Target, human intraflagellar transport protein 25 homolog: MRKIDLCLSSEGSEVILATSSDEKHPPENIIDGNPETFWTTTGMFPQEFIICFHKHVRIERLVIQSYFVQTLKIEKSTSKEPVDFEQWIEKDLVHTEGQLQNEEIVAHDGSATYLRFIIVSAFDHFASVHSVSAEGTVVSNLSS

Starting minibinder: QREFKSERYPADIRLEYPDGSFREARASATVFEFPSDTIYGYRLEEDEGVFVSIEQIDDGSYKVFIDGEEVIVRQ

Predicted complex (target, then binder):
Amino acid sequence: MRKIDLCLSSEGSEVILATSSDEKHPPENIIDGNPETFWTTTGMFPQEFIICFHKHVRIERLVIQSYFVQTLKIEKSTSKEPVDFEQWIEKDLVHTEGQLQNEEIVAHDGSATYLRFIIVSAFDHFASVHSVSAEGTVVSNLSS
Amino acid sequence: QREFKSERYPADIRLEYPDGSFREARASATVFEFPSDTIYGYRLEEDEGVFVSIEQIDDGSYKVFIDGEEVIVRQ
Repeated sequence: MRKIDLCLSSEGSEVILATSSDEKHPPENIIDGNPETFWTTTGMFPQEFIICFHKHVRIERLVIQSYFVQTLKIEKSTSKEPVDFEQWIEKDLVHTEGQLQNEEIVAHDGSATYLRFIIVSAFDHFASVHSVSAEGTVVSNLSS
Repeated sequence: QREFKSERYPADIRLEYPDGSFREARASATVFEFPSDTIYGYRLEEDEGVFVSIEQIDDGSYKVFIDGEEVIVRQ
């Protein structure tokens, strides 16, 4: 079975929440598939955003491109609504001046409908998220 | 590979509110140059919080939102 990038907005996913936003760098840029765009925080940490797949997925690998992110927590939920999140992944990212952070994570137990990304801390006054991608498969579409 | 540059410096800034009032403050400013854009991030010395000034308007000032209000930041 061929794997896809589950996070792309072209695949039906959506950033349904971000705790801060700049008009020129909105949270939709995280999943637009464009390497020239990014979301930036505009307030105090912690900051978070939530991706909704609008379907049940199984994630096998995450790739996150960012800048200034220090401690990142990832929670997931299999609920129909964005509730009952559980801790899934926690990483302390490395900052190298002038170099975009590129974090590849092999995921286990990656059943989800929602992912919640919590930037707990950063190396500067703000952080940027340039892309989040999730390799995996669609298990079922959500329907009533 | 993208090229990124950053610089942190002290700055005196002026915050102008929609009601016509203003506040002068000292801040720690970070200028971060992405290939496609430049971001100014500020931390106020007087513990008023952090904000990012990203949209430059015609006169070299910046528009941000603080607590739901549109604020103009001038250096």

All structures and binding outcomes here are computed predictions, and none has been measured.

## Mutant 1

Q: Is complex formation favoured by mutating the binder's phenylalanine 4 to methionine, serine 6 to tryptophan and serine 28 to asparagine?

A: It is predicted to be disfavoured, so the starting design remains the current lead. A loop loses an aromatic ring and two strand positions gain bulk. Neither design is placed reliably on the target, so contacts cannot explain the result.

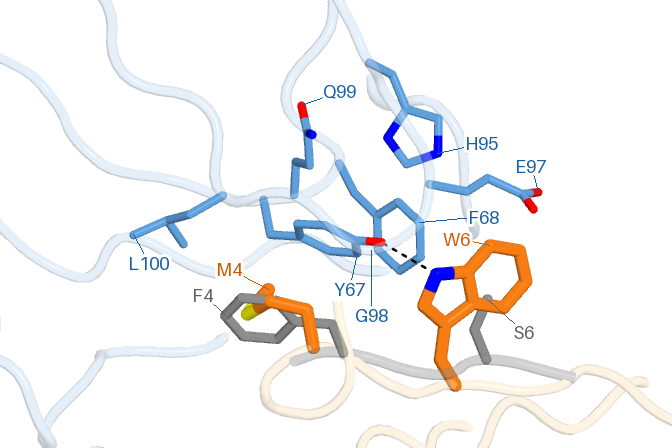
Phenylalanine 4 to methionine and serine 6 to tryptophan, with old side chains gray, new ones orange and target residues, including Tyr67, Glu97 and Gly98, blue. In every panel, a dashed line is a polar contact in that particular model; the text follows the consensus of the predictions, so the two can differ.

## Mutant 2

Q: What is the binding consequence of arginine 2 to glutamate, isoleucine 39 to proline and tyrosine 42 to phenylalanine?

A: Reduced predicted binding, with no dependable model of the complex. Proline lacks a backbone NH and may disturb the binder's third strand, but its effect is not isolated.

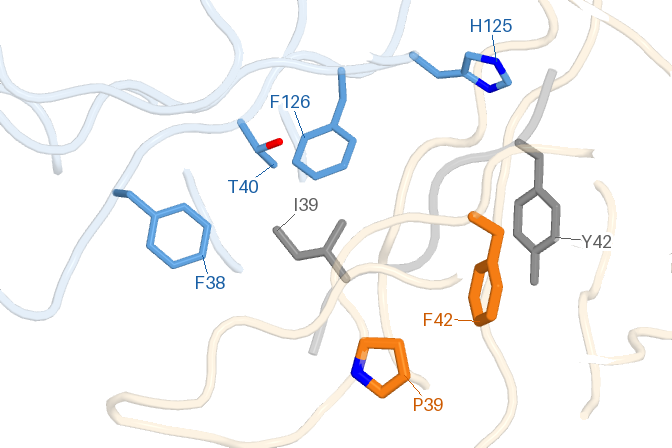
Isoleucine 39 to proline and tyrosine 42 to phenylalanine, with target Phe38, Thr40, His125 and Phe126.

## Mutant 3

Q: Do glutamate 3 to threonine and isoleucine 54 to serine make this a weaker binder?

A: Yes, it is predicted to be weaker. One binder loop loses a charge and another a hydrophobic side chain, but the docking is too uncertain to supply a reason.

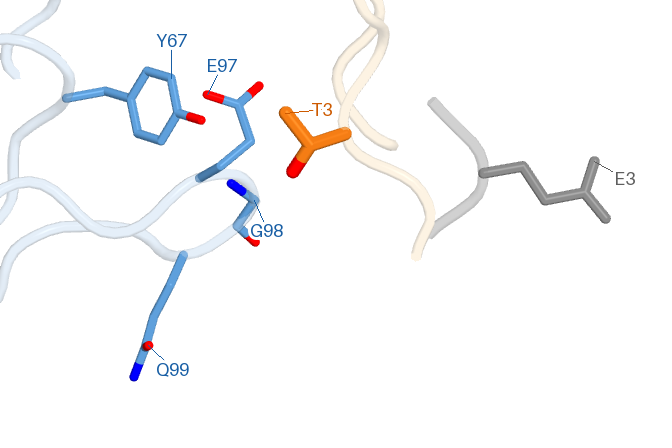
Glutamate 3 to threonine, with target Tyr67, Glu97 and Gly98 and the old binder overlaid on the new pose.

## Mutant 4

Q: Serine 6 to valine with glutamate 48 to aspartate: keep, cut or indifferent?

A: Indifferent; predicted binding is about level, and the current lead stays. Valine generally suits strands, and aspartate preserves the loop's charge, yet the binder still has no clear placement.

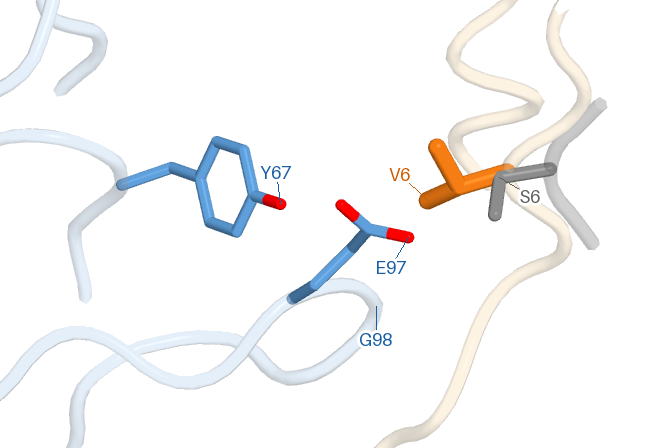
Serine 6 to valine, with target Tyr67, Glu97 and Gly98 and the old binder overlaid on the new pose.

## Mutant 5

Q: Do tyrosine 42 to histidine, glutamate 55 to arginine and lysine 63 to asparagine favour or disfavour the complex?

A: They disfavour it in the prediction. Two binder strands change and a loop charge reverses, with no trustworthy contacts to show which matters.

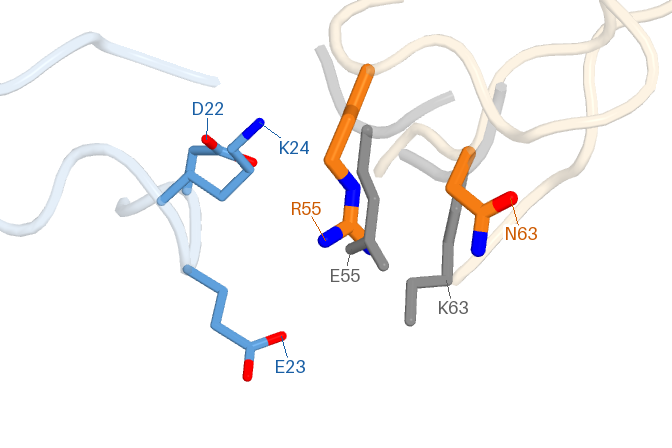
Glutamate 55 to arginine and lysine 63 to asparagine, with target Asp22, Glu23 and Lys24 and the old binder overlaid on the new pose.

## Mutant 6

Q: How would you summarise isoleucine 39 to leucine with tyrosine 42 to phenylalanine?

A: Predicted binding is probably reduced, so neither is adopted. Both are conservative changes to the binder's third strand, moving a branch point and removing a hydroxyl. The interface remains uncertain.

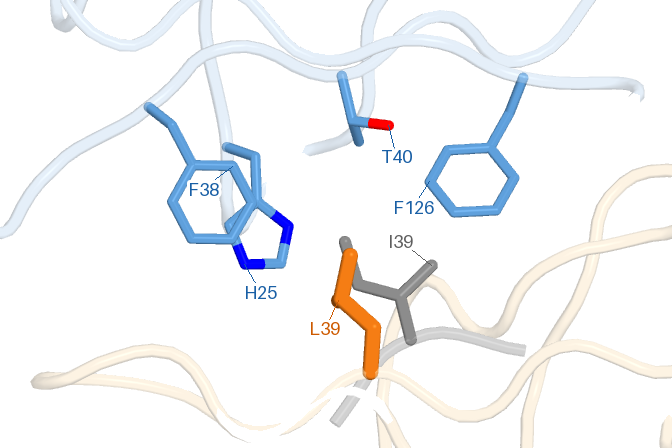
Isoleucine 39 to leucine, with target His25, Phe38, Thr40 and Phe126.

## Mutant 7

Q: Might arginine 2 to leucine, phenylalanine 34 to methionine and isoleucine 39 to proline weaken binding?

A: Yes, computed binding is weaker. Both mutants with binder Pro39 fare worse, which fits a disrupted strand, though each carries other mutations and neither docks convincingly.

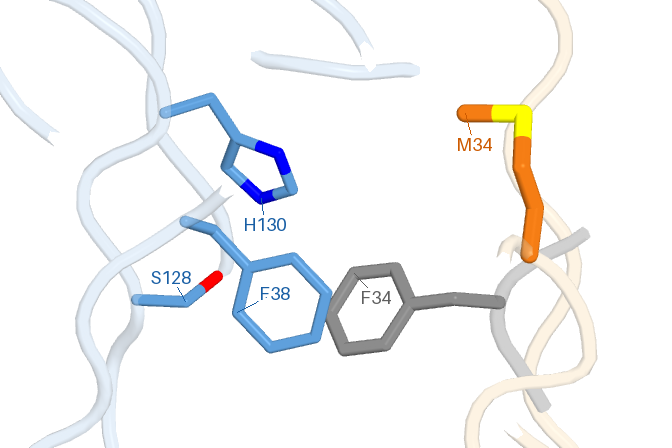
Phenylalanine 34 to methionine, with target Phe38, Ser128 and His130.

## Mutant 8

Q: What is the call on serine 6 to valine, phenylalanine 32 to valine and isoleucine 54 to serine?

A: Keep; predicted binding improves greatly, and this becomes the current lead. The binder now has a credible placement. Its first-strand Val6 rests against target Glu97, and its second-strand Val32 meets target Tyr67, Phe68 and Phe126. Its loop residue Ser54 grazes target Asp22, Lys24 and His25.

Valine may fit an aromatic cluster that phenylalanine crowds, while serine plausibly suits the polar target loop. Only Val32 is absent from the earlier mutants, which suggests it matters, but it is not tested alone and the gain belongs to the trio.

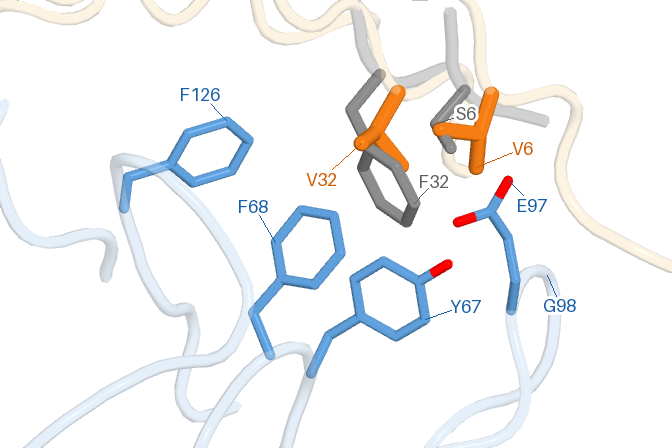
Phenylalanine 32 to valine and serine 6 to valine, with target Tyr67, Phe68, Glu97 and Phe126.

## Mutant 9

Q: Is complex formation favoured or disfavoured by phenylalanine 4 to histidine?

A: Neither; the prediction is about the same, and the current lead keeps Phe4. This binder loop residue lies against target Tyr67, Gly98, Gln99 and Leu100. Histidine retains the packing with Gly98 and Leu100 and the backbone-to-backbone hydrogen bond to Gly98. New contacts elsewhere, including a salt bridge from binder Arg2 to target Glu36, may offset the lost packing.

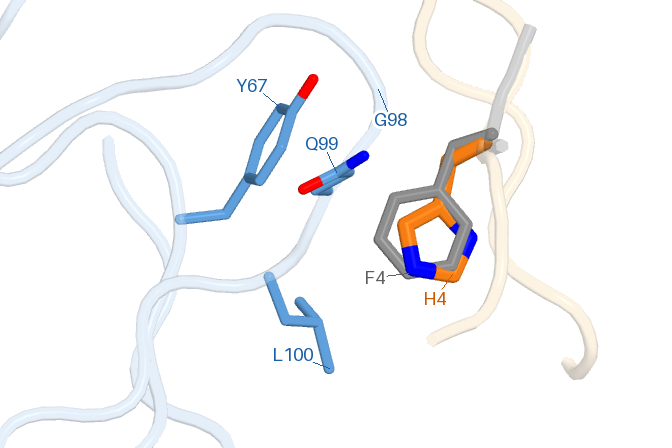
Phenylalanine 4 to histidine, with target Tyr67, Gly98, Gln99 and Leu100.

## Mutant 10

Q: What do serine 28 to glutamine, threonine 30 to lysine and phenylalanine 65 to isoleucine do to binding?

A: They greatly reduce it in the prediction. On the binder's second strand, position 28 loses a backbone hydrogen bond with target His125. Binder Thr30 contacts target Phe68 and hydrogen-bonds to target Asp124; lysine swaps that bond for a salt bridge and also reaches target Phe126. Binder position 65 only brushes target Glu23 either way, so any effect there may involve the fold. A new salt bridge does not guarantee a better design.

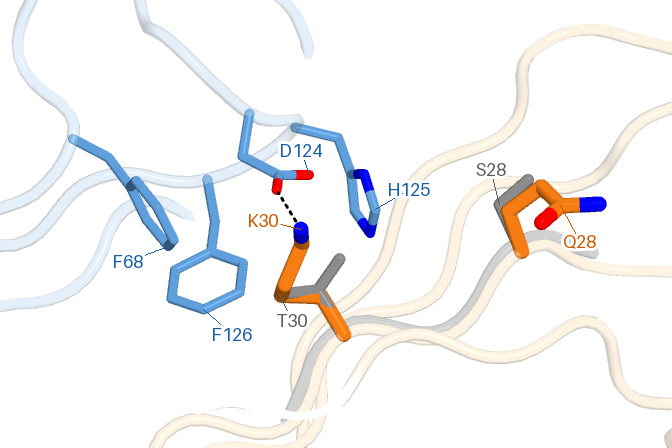
Threonine 30 to lysine and serine 28 to glutamine, with target Phe68, Asp124, His125 and Phe126.

## Mutant 11

Q: Is the binder weaker with threonine 30 to histidine, serine 36 to phenylalanine and valine 52 to asparagine?

A: Yes, it is predicted to be far weaker, and its placement becomes unreliable. In the current lead, Thr30 hydrogen-bonds to target Asp124, loop Ser36 bonds to the backbone of target Glu36, and strand Val52 sits against target Thr42 and Phe126. Putting rings at two small polar sites and an amide at a hydrophobic one could each spoil the fit.

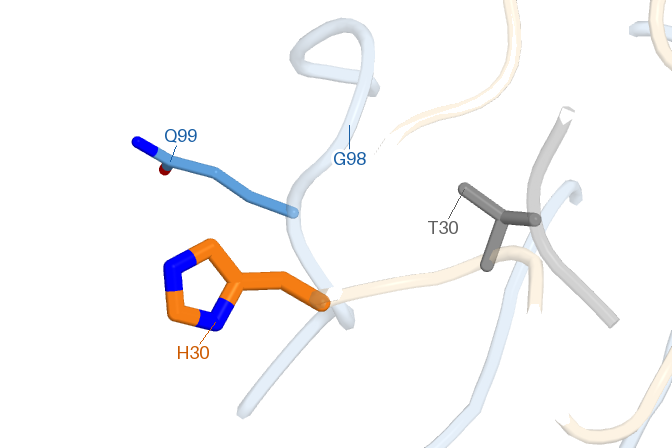
Threonine 30 to histidine, with target Gly98 and Gln99 and the old binder overlaid on the new pose.

## Mutant 12

Q: Glutamate 3 to threonine with tyrosine 42 to phenylalanine: keep, cut or indifferent?

A: Keep; modelled binding improves, making this the current lead. Binder position 3 still lies against target Gly98, and position 42 still skims target His125, so local contacts do not explain the gain. Elsewhere, binder Ser54 adds hydrogen bonds with target Asp22 and Lys24. Both mutations appear in earlier losing mutants, so their surroundings seem to matter.

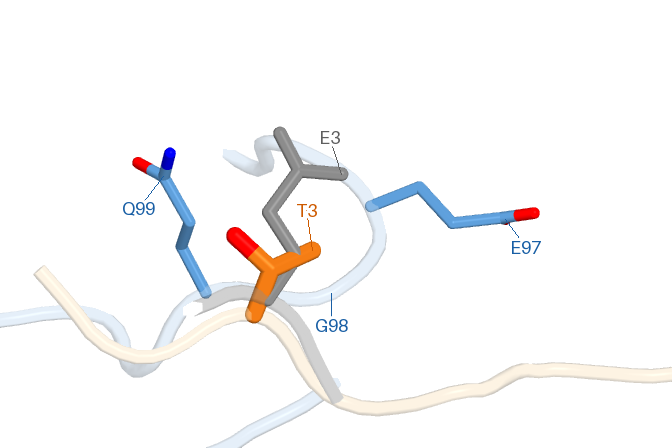
Glutamate 3 to threonine, with target Glu97, Gly98 and Gln99.

## Mutant 13

Q: Does glycine 49 to methionine favour or disfavour the complex?

A: It is predicted to favour it slightly, and joins the current lead. Either residue makes only glancing contact with target Met44. Replacing flexible glycine may steady the binder's fourth strand.

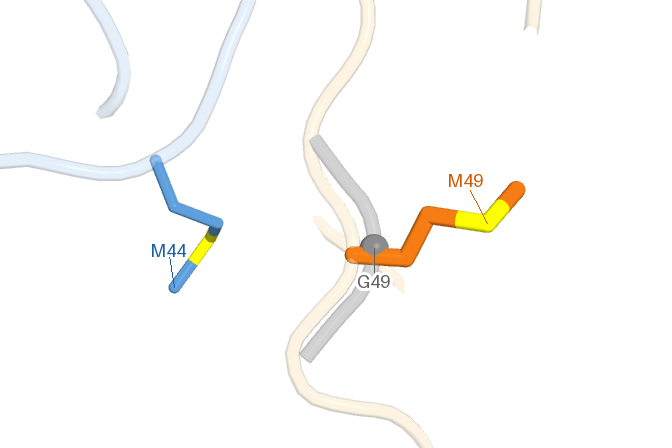
Glycine 49 to methionine, with target Met44.

## Mutant 14

Q: What is the binding consequence of arginine 2 to glutamate, threonine 3 to valine and threonine 30 to serine?

A: Predicted binding is essentially unaltered, and the current lead stays. Binder Ser30 keeps the hydrogen bond to target Asp124 but gives up packing against it and Phe68. The backbone bond to target Gly98 and the contact with target Tyr67 pass from binder Phe4 to Val3, suggesting that this loop can shift.

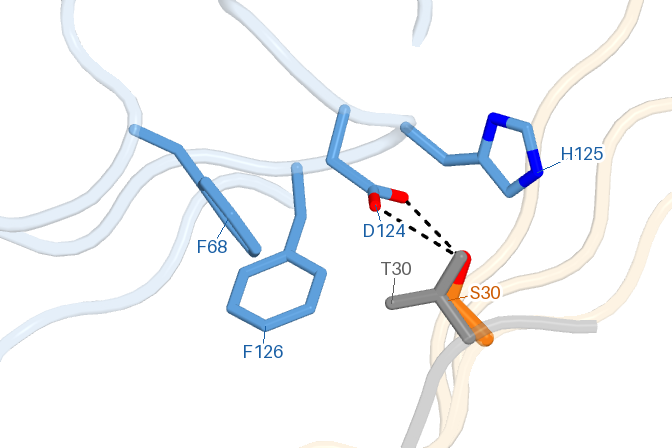
Threonine 30 to serine, with target Phe68, Asp124, His125 and Phe126.

## The resulting design

The best design overall is mutant 13: QRTFKVERYPADIRLEYPDGSFREARASATVVEFPSDTIYGFRLEEDEMVFVSSEQIDDGSYKVFIDGEEVIVRQ

It carries Thr3, Val6, Val32, Phe42, Met49 and Ser54, and is predicted to bind far better than the start.

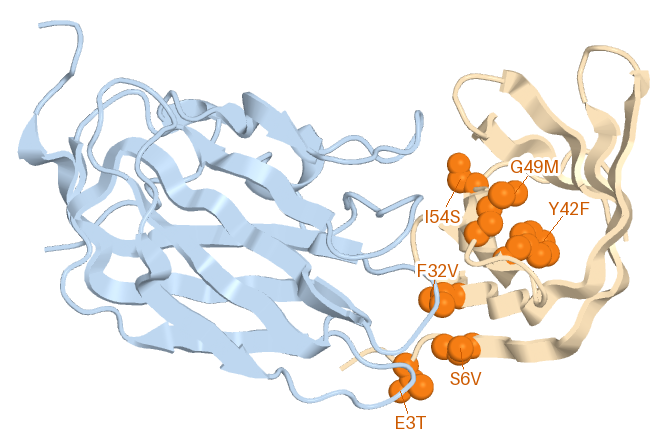
The final complex, with the target pale blue, the binder pale orange and side chains that differ from the start as orange spheres.

## What this target wants

The predictions favour hydrophobic strands over the target's aromatic residues. Binder Val32 meets target Tyr67, Phe68 and Phe126, while binder Phe34 and Ile39 cover target Phe38. Binder Val6, Val50 and Val52 extend the packing.

Around this centre, they favour matched polar partners: binder Arg8 with target Glu97 and Asp124, binder Asp37 with target Lys24, and small hydroxyl residues at binder positions 30, 36 and 54 with target Asp124, Glu36 and Asp22, respectively. The binder's N-terminal loop bonds to target Gly98 through its backbone and tolerates some variation.

The predictions argue against bulk at binder positions 28, 30, 32 and 36, a polar residue at 52 and proline at 39, though each warning rests on mutations made in combination.